Designing a nanobody against tumor necrosis factor ligand superfamily member 4

The starting design is a 126-residue nanobody that lies against the strands and nearby loops of its target, mammalian tumor necrosis factor ligand superfamily member 4 (OX40 ligand). Nothing here has been tested at the bench: the structures and all changes in binding are a model's predictions.

Target: MLEFTEPISGRGSAFSGPGAEMEAKKQEVPPQYPPIQSIRVQFTRCENEKGCIITSPNNEETMKVQDNSIIINCDGFYLISLKGYFSEELSLSLYYRKGRKPLFSLSKVTSVDSIGVAYLAFKDKVYFNVTTHSTSYKDIQVNGGELILIHQNPGGFCAY

Starting nanobody: QVQLQESGGGLVQAGGSLRLSCAASGNIFKFPHMGWYRQAPGKERELVASINFLGSTNYADSVKGRFTISRDNAKNTVYLQMNSLKPEDTAVYYCAATQGLVKIDKVLKEEDYDYWGQGTQVTVSS

This is the structural model for those sequences.
């Protein structure tokens, strides 16, 4: 495996070390780093006991939405960013696996703005559940609803 | 069911060393944060050391320079190397871990940990 050694660029510090000749490393190996797994989704229309609608607006994402869930293909730690404003008060949970506590829960809120880290594994599916406190509407509208997942540590198990 | 199990406790003379281990079983996931707490008789449980998934550490002032926390993510194990032990270090030592989402800007408190071990006794004699 080719190790990336940044030449201490004496170029910024007037260093004229041997780094200029280091391109002649003896090994040519194929890239060992799969594409970074990430996804940005919008979420809208939250409904009691059914969650929120998740859509991926960018076809260039390396992760996918299926059955209103983000599909986890690689084991590892994920940076998770969640933002949005709700038209009515709700309680919101982010799930990833049946039978486990949610990654994240908020009770009786009108907005969310959180960024954190969690561990997710192959075949996990990330999705919302909500509990509403008003019965006037079937759907609670979401302004600026955005959920971002970024896989943080390559080299774990992946299956596509 | 996630289970944390401490080991490595015991009786040691002042100035000695112990290495505590905490292994997780019953799951396939890794913890964003793991830590060690201790509780002496009649006192509140207090943080000893913590470590996140990137290897960043935090220590109580009373143990800095003497104790070292480390983790092995492949084995889902956290360690506490305790050197230069003092009688004041006598306590039950508890392993703790988080599972859920851990906010990047949050300073973790005792109530933020999701899983706790049963504890292992460390006794430092004069």
């Amino acid at each position: 495996m080719l190790e990336f050694t940044e030449p201490i660029s004496g170029r910024g510090s007037a260093f004229s070390g041997p780094g200029a000749e280091m391109e002649a490393k003896k090994q040519e190996v194929p890239p060992q780093y799969p594409p970074i797994q990430s996804i940005r989704v919008q979420f809208t229309r939250c409904e009691n006991e059914k969650g929120c609608i998740i859509t991926s607006p960018n076809n260039e994402e390396t992760m996918k939405v299926q059955d209103n869930s983000i599909i986890i293909n690689c084991d590892g730690f994920y940076l998770i960013s969640l933002k949005g404003y709700f038209s009515e008060e709700l309680s919101l949970s982010l799930y990833y696996r049946k039978g486990r506590k949610p990654l994240f829960s908020l009770s009786k809120v009108t907005s969310v703005d959180s960024i954190g880290v969690a561990y997710l594994a192959f075949k996990d599916k990330v999705y919302f559940n909500v509990t509403t406190h008003s019965t006037s509407y079937k759907d609670i509208q979401v302004n600026g609803g955005e959920l971002i997942l970024i896989h943080q540590n390559p080299g774990g198990f992946c299956a596509y | 069911q996630v289970q944390l199990q401490e080991s490595g406790g015991g009786l040691v003379q002042a100035g000695g060393s112990l290495r505590l281990s905490c292994a997780a079983s019953g799951n396939i996931f890794k913890f964003p944060h793991m830590g060690w707490y201790r509780q002496a008789p009649g006192k509140e449980r207090e943080l000893v050391a913590s470590i996140n998934f990137l290897g960043s550490t935090n220590y109580a002032d009373s143990v800095k320079g003497r104790f070292t926390i480390s983790r092995d993510n492949a084995k889902n194990t956290v360690y506490l190397q305790m050197n230069s032990l003092k009688p004041e270090d006598t306590a039950v030592y508890y392993c703790a871990a988080t599972q859920g989402l851990v906010k990047i800007d949050k300073v973790l408190k005792e109530e933020d940990y999701d899983y706790w071990g049963q504890g292992t006794q460390v006794t430092v004699s004069s």

Numbering runs sequentially along each chain, with no antibody scheme. In CDR1, binder F29, K30 and P32 cover target F77 and Y119, while F53 in CDR2 rests on target F77 and V117. In CDR3, binder L101, V102 and I104 make backbone hydrogen bonds to target L103, V117 and I115, respectively. Binder Q99 also hydrogen-bonds to target Y96, and binder D114 forms a salt bridge with target K101.

Every mutation is in the binder. Each mutant is compared with the parent sequence, the best design so far, and replaces it only by doing better.

1. What does F53I do in CDR2, where the phenylalanine rests on target F77 and V117? By the model, the mutant is less likely to bind, and its position on the target is uncertain. Isoleucine is hydrophobic too, but probably cannot cover this patch as a flat ring does.

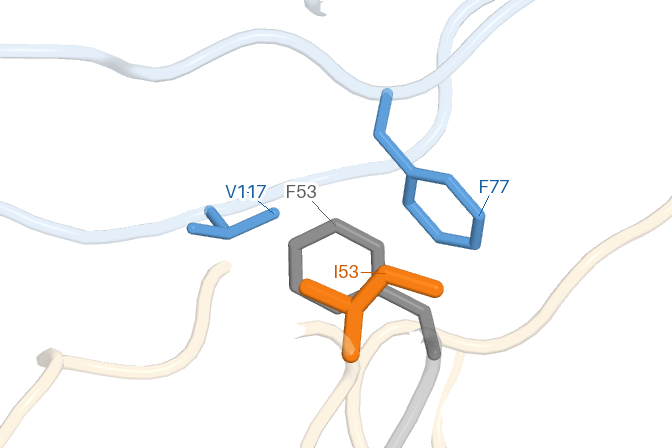
F53I beside target F77 and V117, with the old side chain gray, the new one orange and target residues blue. Throughout, dashed lines are the polar contacts of just the one model drawn; the text goes by what most predictions agree on, which may be fewer bonds.

2. How does F29L+G100P fare, given that F29 lies against target Y119 and G100 only grazes target L103 and V117? Predicted binding becomes far less likely, with no reliable placement. Proline may strain CDR3 and leucine may fit CDR1 less well, but the pair cannot tell us which matters.

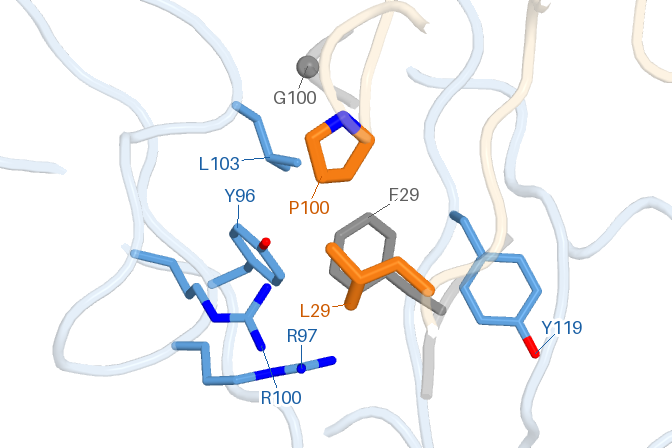
G100P and F29L, laid onto the earlier design's pose, with target Y96, R97, R100, L103 and Y119.

3. What happens with P32S, at a CDR1 proline that leans on target F77? The model finds this mutant far less likely to bind and cannot settle on a pose. Serine probably gives up both a nonpolar contact and the stiffness that shapes the loop.

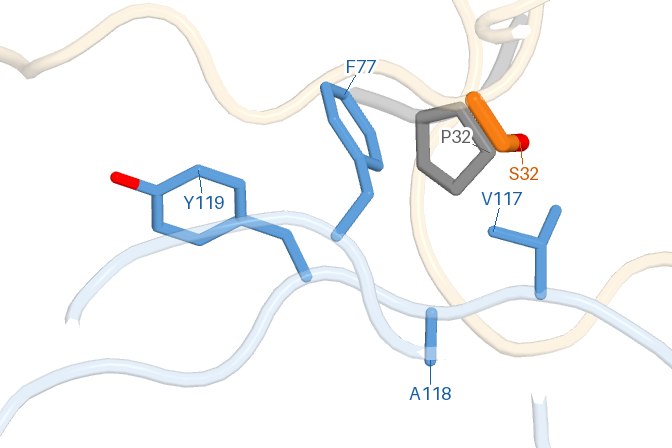
P32S with target F77, V117, A118 and Y119.

4. And K30G+L101V? K30 lies along target F77 and Y119, while L101 nestles among target I80, L103, F104 and G116. The mutant is less likely to bind, by the model, and has no dependable pose. Both mutations shorten side chains that cover the target, so either could be responsible.

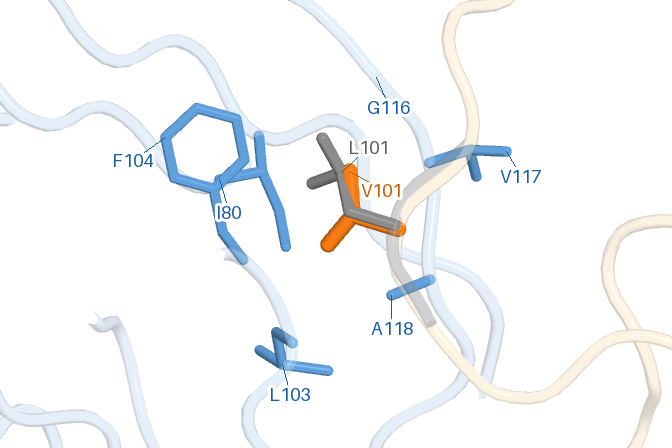
L101V among target I80, L103, F104, G116, V117 and A118.

5. What comes of F31G+F53L, when F31 just brushes target F77 and F53 sits against target F77 and V117? The computed likelihood of binding falls a long way, leaving the pose in doubt. Two rings vanish together, and the loss could reflect poorer cover of target F77, a looser CDR1, or both.

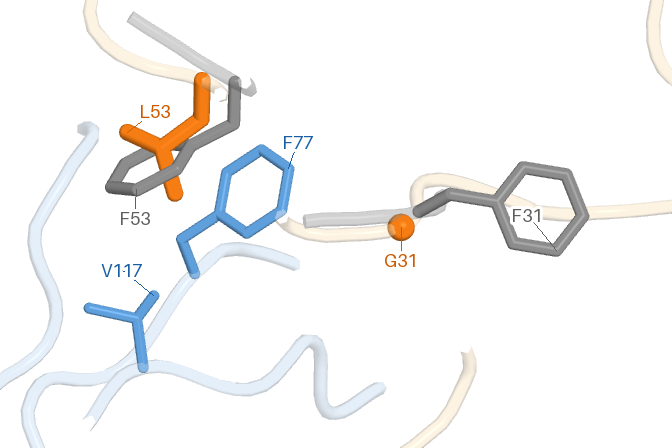
F53L and F31G near target F77 and V117.

6. How does F29M change things, trading the ring on target Y119 for a flexible chain? The model rates binding about as likely as before, so the parent sequence stays. Methionine makes only glancing contact with target Y96, R97, R100 and Y119, which suggests that the ring's packing contributes little.

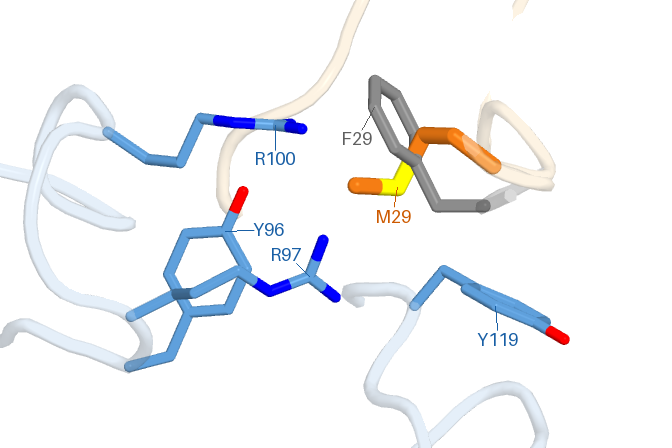
F29M with target Y96, R97, R100 and Y119.

7. What about G100Q, which adds a side chain where CDR3 skims target L103 and V117? This mutant is predicted to be less likely to bind, and no clear pose emerges. The loop may need glycine's small size or its freedom to bend.

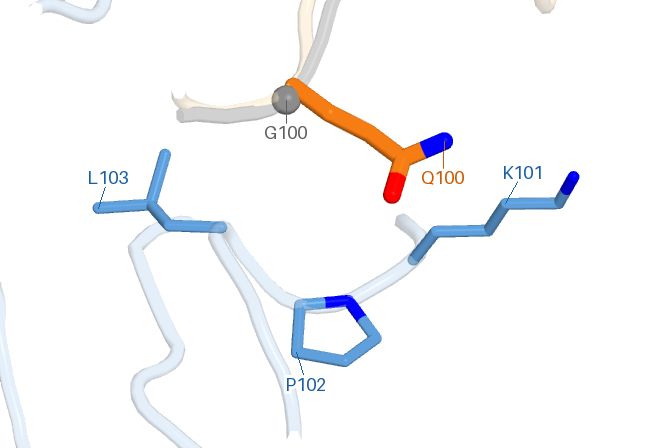
G100Q beside target K101, P102 and L103.

8. Where does N27S+L101P lead? N27 in CDR1 lightly touches target R100, and L101 both packs into the hydrophobic patch and hydrogen-bonds to the backbone of target L103. Binding is less likely, by the model, and the placement is unresolved. Proline lacks both leucine's reach and a backbone NH, making it a plausible cause, though it is not tested alone.

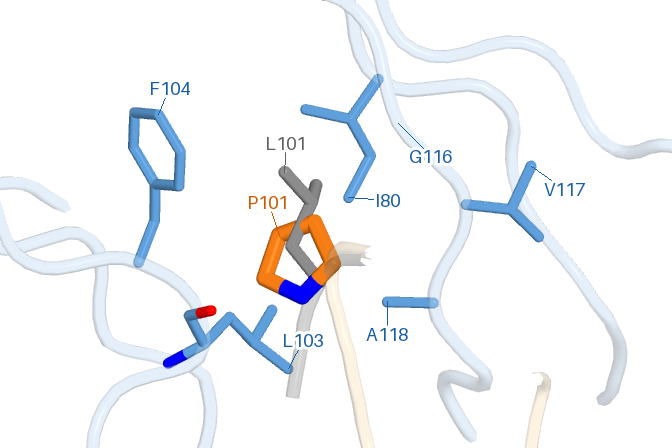
L101P among target I80, L103, F104, G116, V117 and A118.

9. What does P32Q do, putting a longer side chain in place of the proline on target F77? The model judges it less likely to bind and offers no trustworthy pose. As with serine, a flexible polar residue seems a poor substitute for the compact, rigid ring.

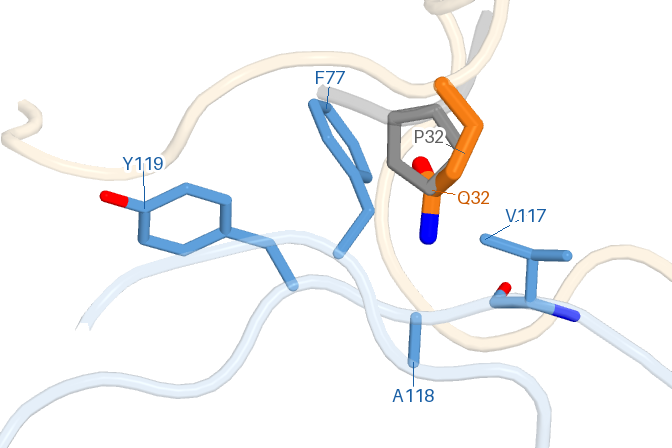
P32Q with target F77, V117, A118 and Y119.

10. How does L101Q fare at the leucine surrounded by target I80, L103, F104 and G116? It leaves the nanobody far less likely to bind in the prediction, with no firm pose. Glutamine is close to leucine in size, so the probable cost is burying a polar amide among hydrophobic groups.

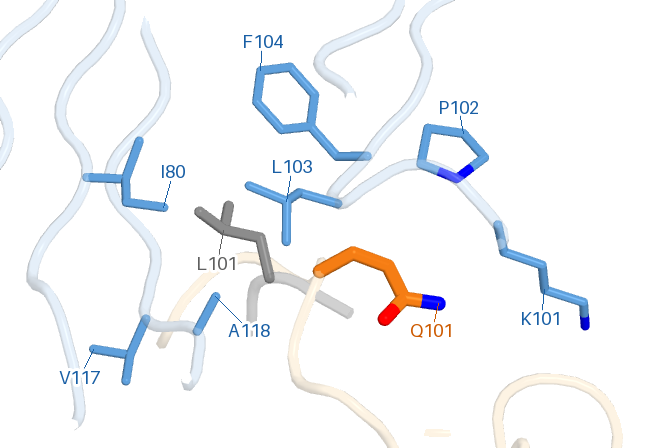
L101Q with target I80, L103, F104, V117 and A118.

11. What does G100P do alone, at the glycine that grazes target L103 and V117? By the model, binding is less likely, and the pose is again uncertain. Both replacements for this glycine lose ground, consistent with a need for space or flexibility. The drop is smaller than with F29L+G100P, so F29L may have added to that loss.

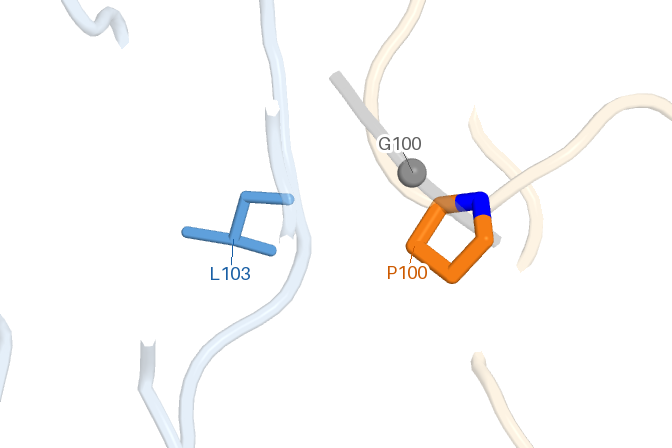
G100P next to target L103.

12. What follows from L101F+D114Q, which changes both the leucine on target I80, L103, F104 and G116 and the aspartate paired with target K101? The model finds this mutant more likely to bind, and it becomes the parent sequence. F101 keeps those packing partners and adds target A118. The salt bridge goes, as do the hydrogen bonds from binder 101 to target L103 and from binder Q99 to target Y96. Fuller hydrophobic packing may outweigh these losses, but neither mutation can be credited separately.

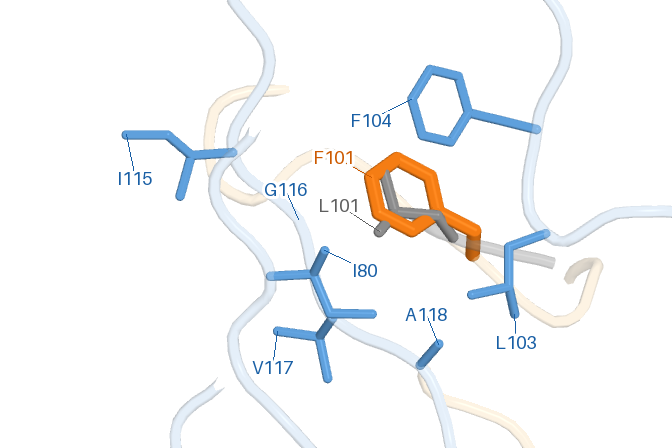
L101F among target I80, L103, F104, I115, G116, V117 and A118.

13. What about F53W, enlarging the ring that rests on target F77 and V117? Predicted binding grows more likely, and the mutation is carried forward. Tryptophan keeps both contacts and reaches target Q152. Taken with the isoleucine result, this suggests that the patch suits a broad aromatic face.

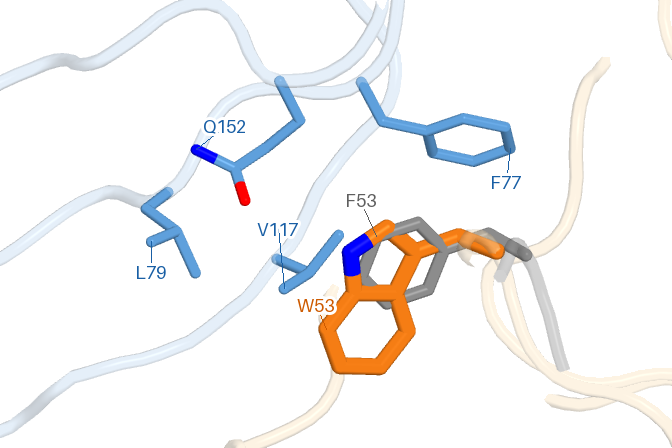
F53W with target F77, L79, V117 and Q152.

14. How does V102L fare, at a CDR3 residue whose backbone hydrogen-bonds to target V117? The mutant is less likely to bind, by the model. The hydrogen bond survives, so the contacts do not explain the loss. Valine's stronger preference for an extended strand is one possibility.

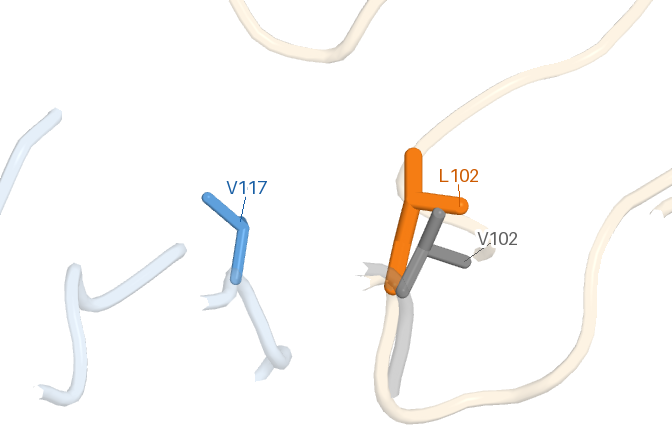
V102L beside target V117.

15. What does N27S+F29L do, now that neither CDR1 residue keeps a steady hold on the target? The computed likelihood of binding is essentially unchanged, and neither mutation is kept. S27 hydrogen-bonds to target R100 and L29 brushes target Y96, apparently for little net benefit.

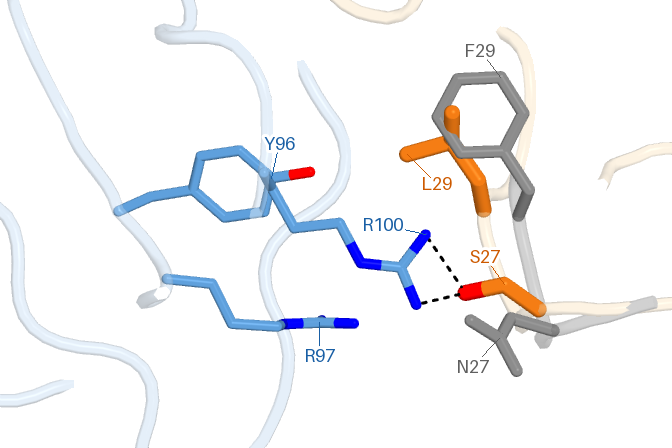
N27S and F29L near target Y96, R97 and R100.

16. And F29D, which puts a negative charge where the phenylalanine has no lasting target contact? The model makes this mutant more likely to bind, so it is the new parent sequence. D29 forms salt bridges with target R97 and R100 and packs against target Y119. Matching the arginines' positive charge probably supplies what phenylalanine, methionine and leucine cannot.

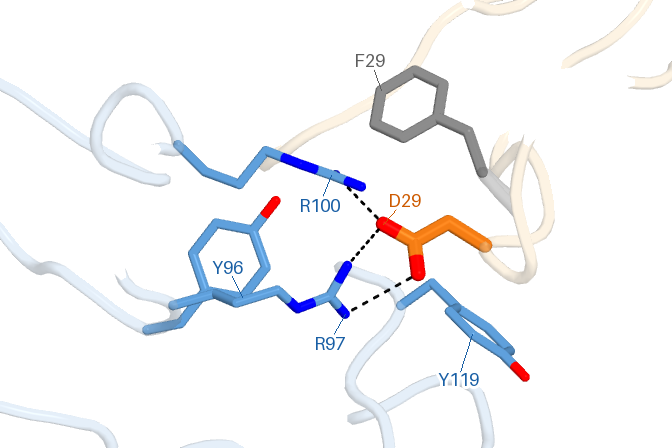
F29D with target Y96, R97, R100 and Y119.

17. What happens when F31Y adds a hydroxyl to the CDR1 ring that just brushes target F77? Binding becomes less likely, according to the model. Tyrosine makes the same faint contact, so the interface offers no clear explanation. The hydroxyl may disturb the loop's own packing.

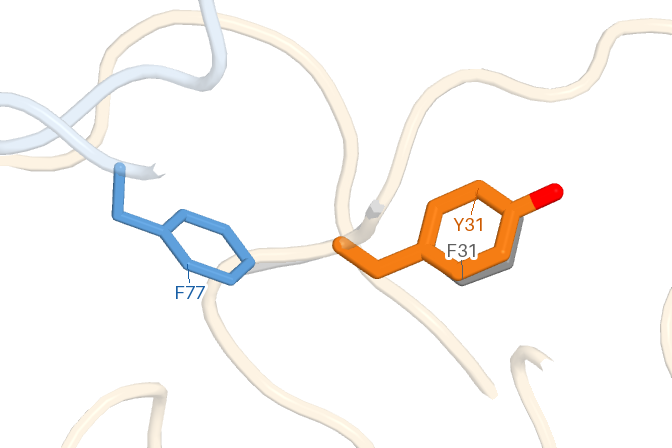
F31Y beside target F77.

18. What does F101V do to the ring now set among target I80, L103, F104, S114 and G116? By the model, the mutant is far less likely to bind. Valine restores the backbone hydrogen bond to target L103 and touches target L103, F104, G116 and A118, but loses target I80 and S114. Filling this space appears to matter more than that bond.

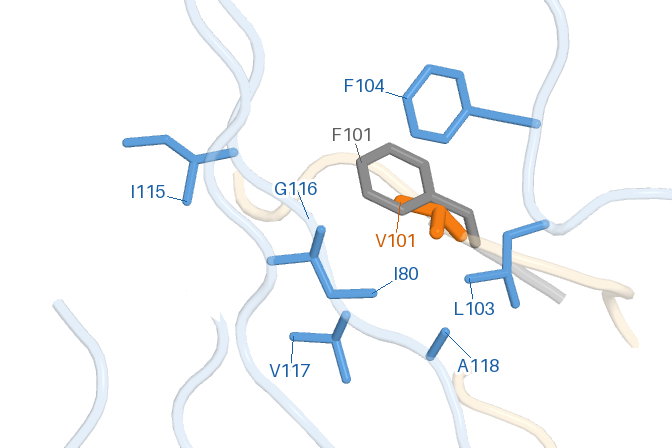
F101V among target I80, L103, F104, I115, G116, V117 and A118.

The best design overall carries F29D+F53W+L101F+D114Q. It is predicted to be far more likely to bind than the starting nanobody, and the model is confident of its interface.

Final nanobody: QVQLQESGGGLVQAGGSLRLSCAASGNIDKFPHMGWYRQAPGKERELVASINWLGSTNYADSVKGRFTISRDNAKNTVYLQMNSLKPEDTAVYYCAATQGFVKIDKVLKEEDYQYWGQGTQVTVSS

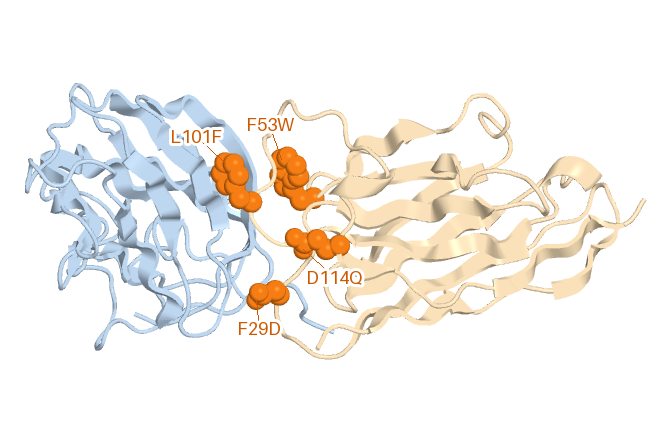
The whole final complex, with the target pale blue, the binder pale orange and side chains that differ from the start as orange spheres.

What, then, does this target want from a binder? The predictions favor large aromatic side chains at two sites: phenylalanine at binder 101, against target I80, L103 and F104, and tryptophan at binder 53, over target F77 and V117. They also favor an acidic residue at binder 29, facing target R97 and R100.

Around these, the favored design keeps binder K30 along target F77 and Y119, binder P32 on target F77, and the backbone bonds from binder V102 and I104 to target V117 and I115. The salt bridge from binder 114 appears dispensable, at least alongside F101. The predictions argue against small or polar residues at binder 101, aliphatic ones at 53, polar ones at 32 and replacing the glycine at 100. Even the conservative mutations V102L and F31Y are expected to make binding less likely.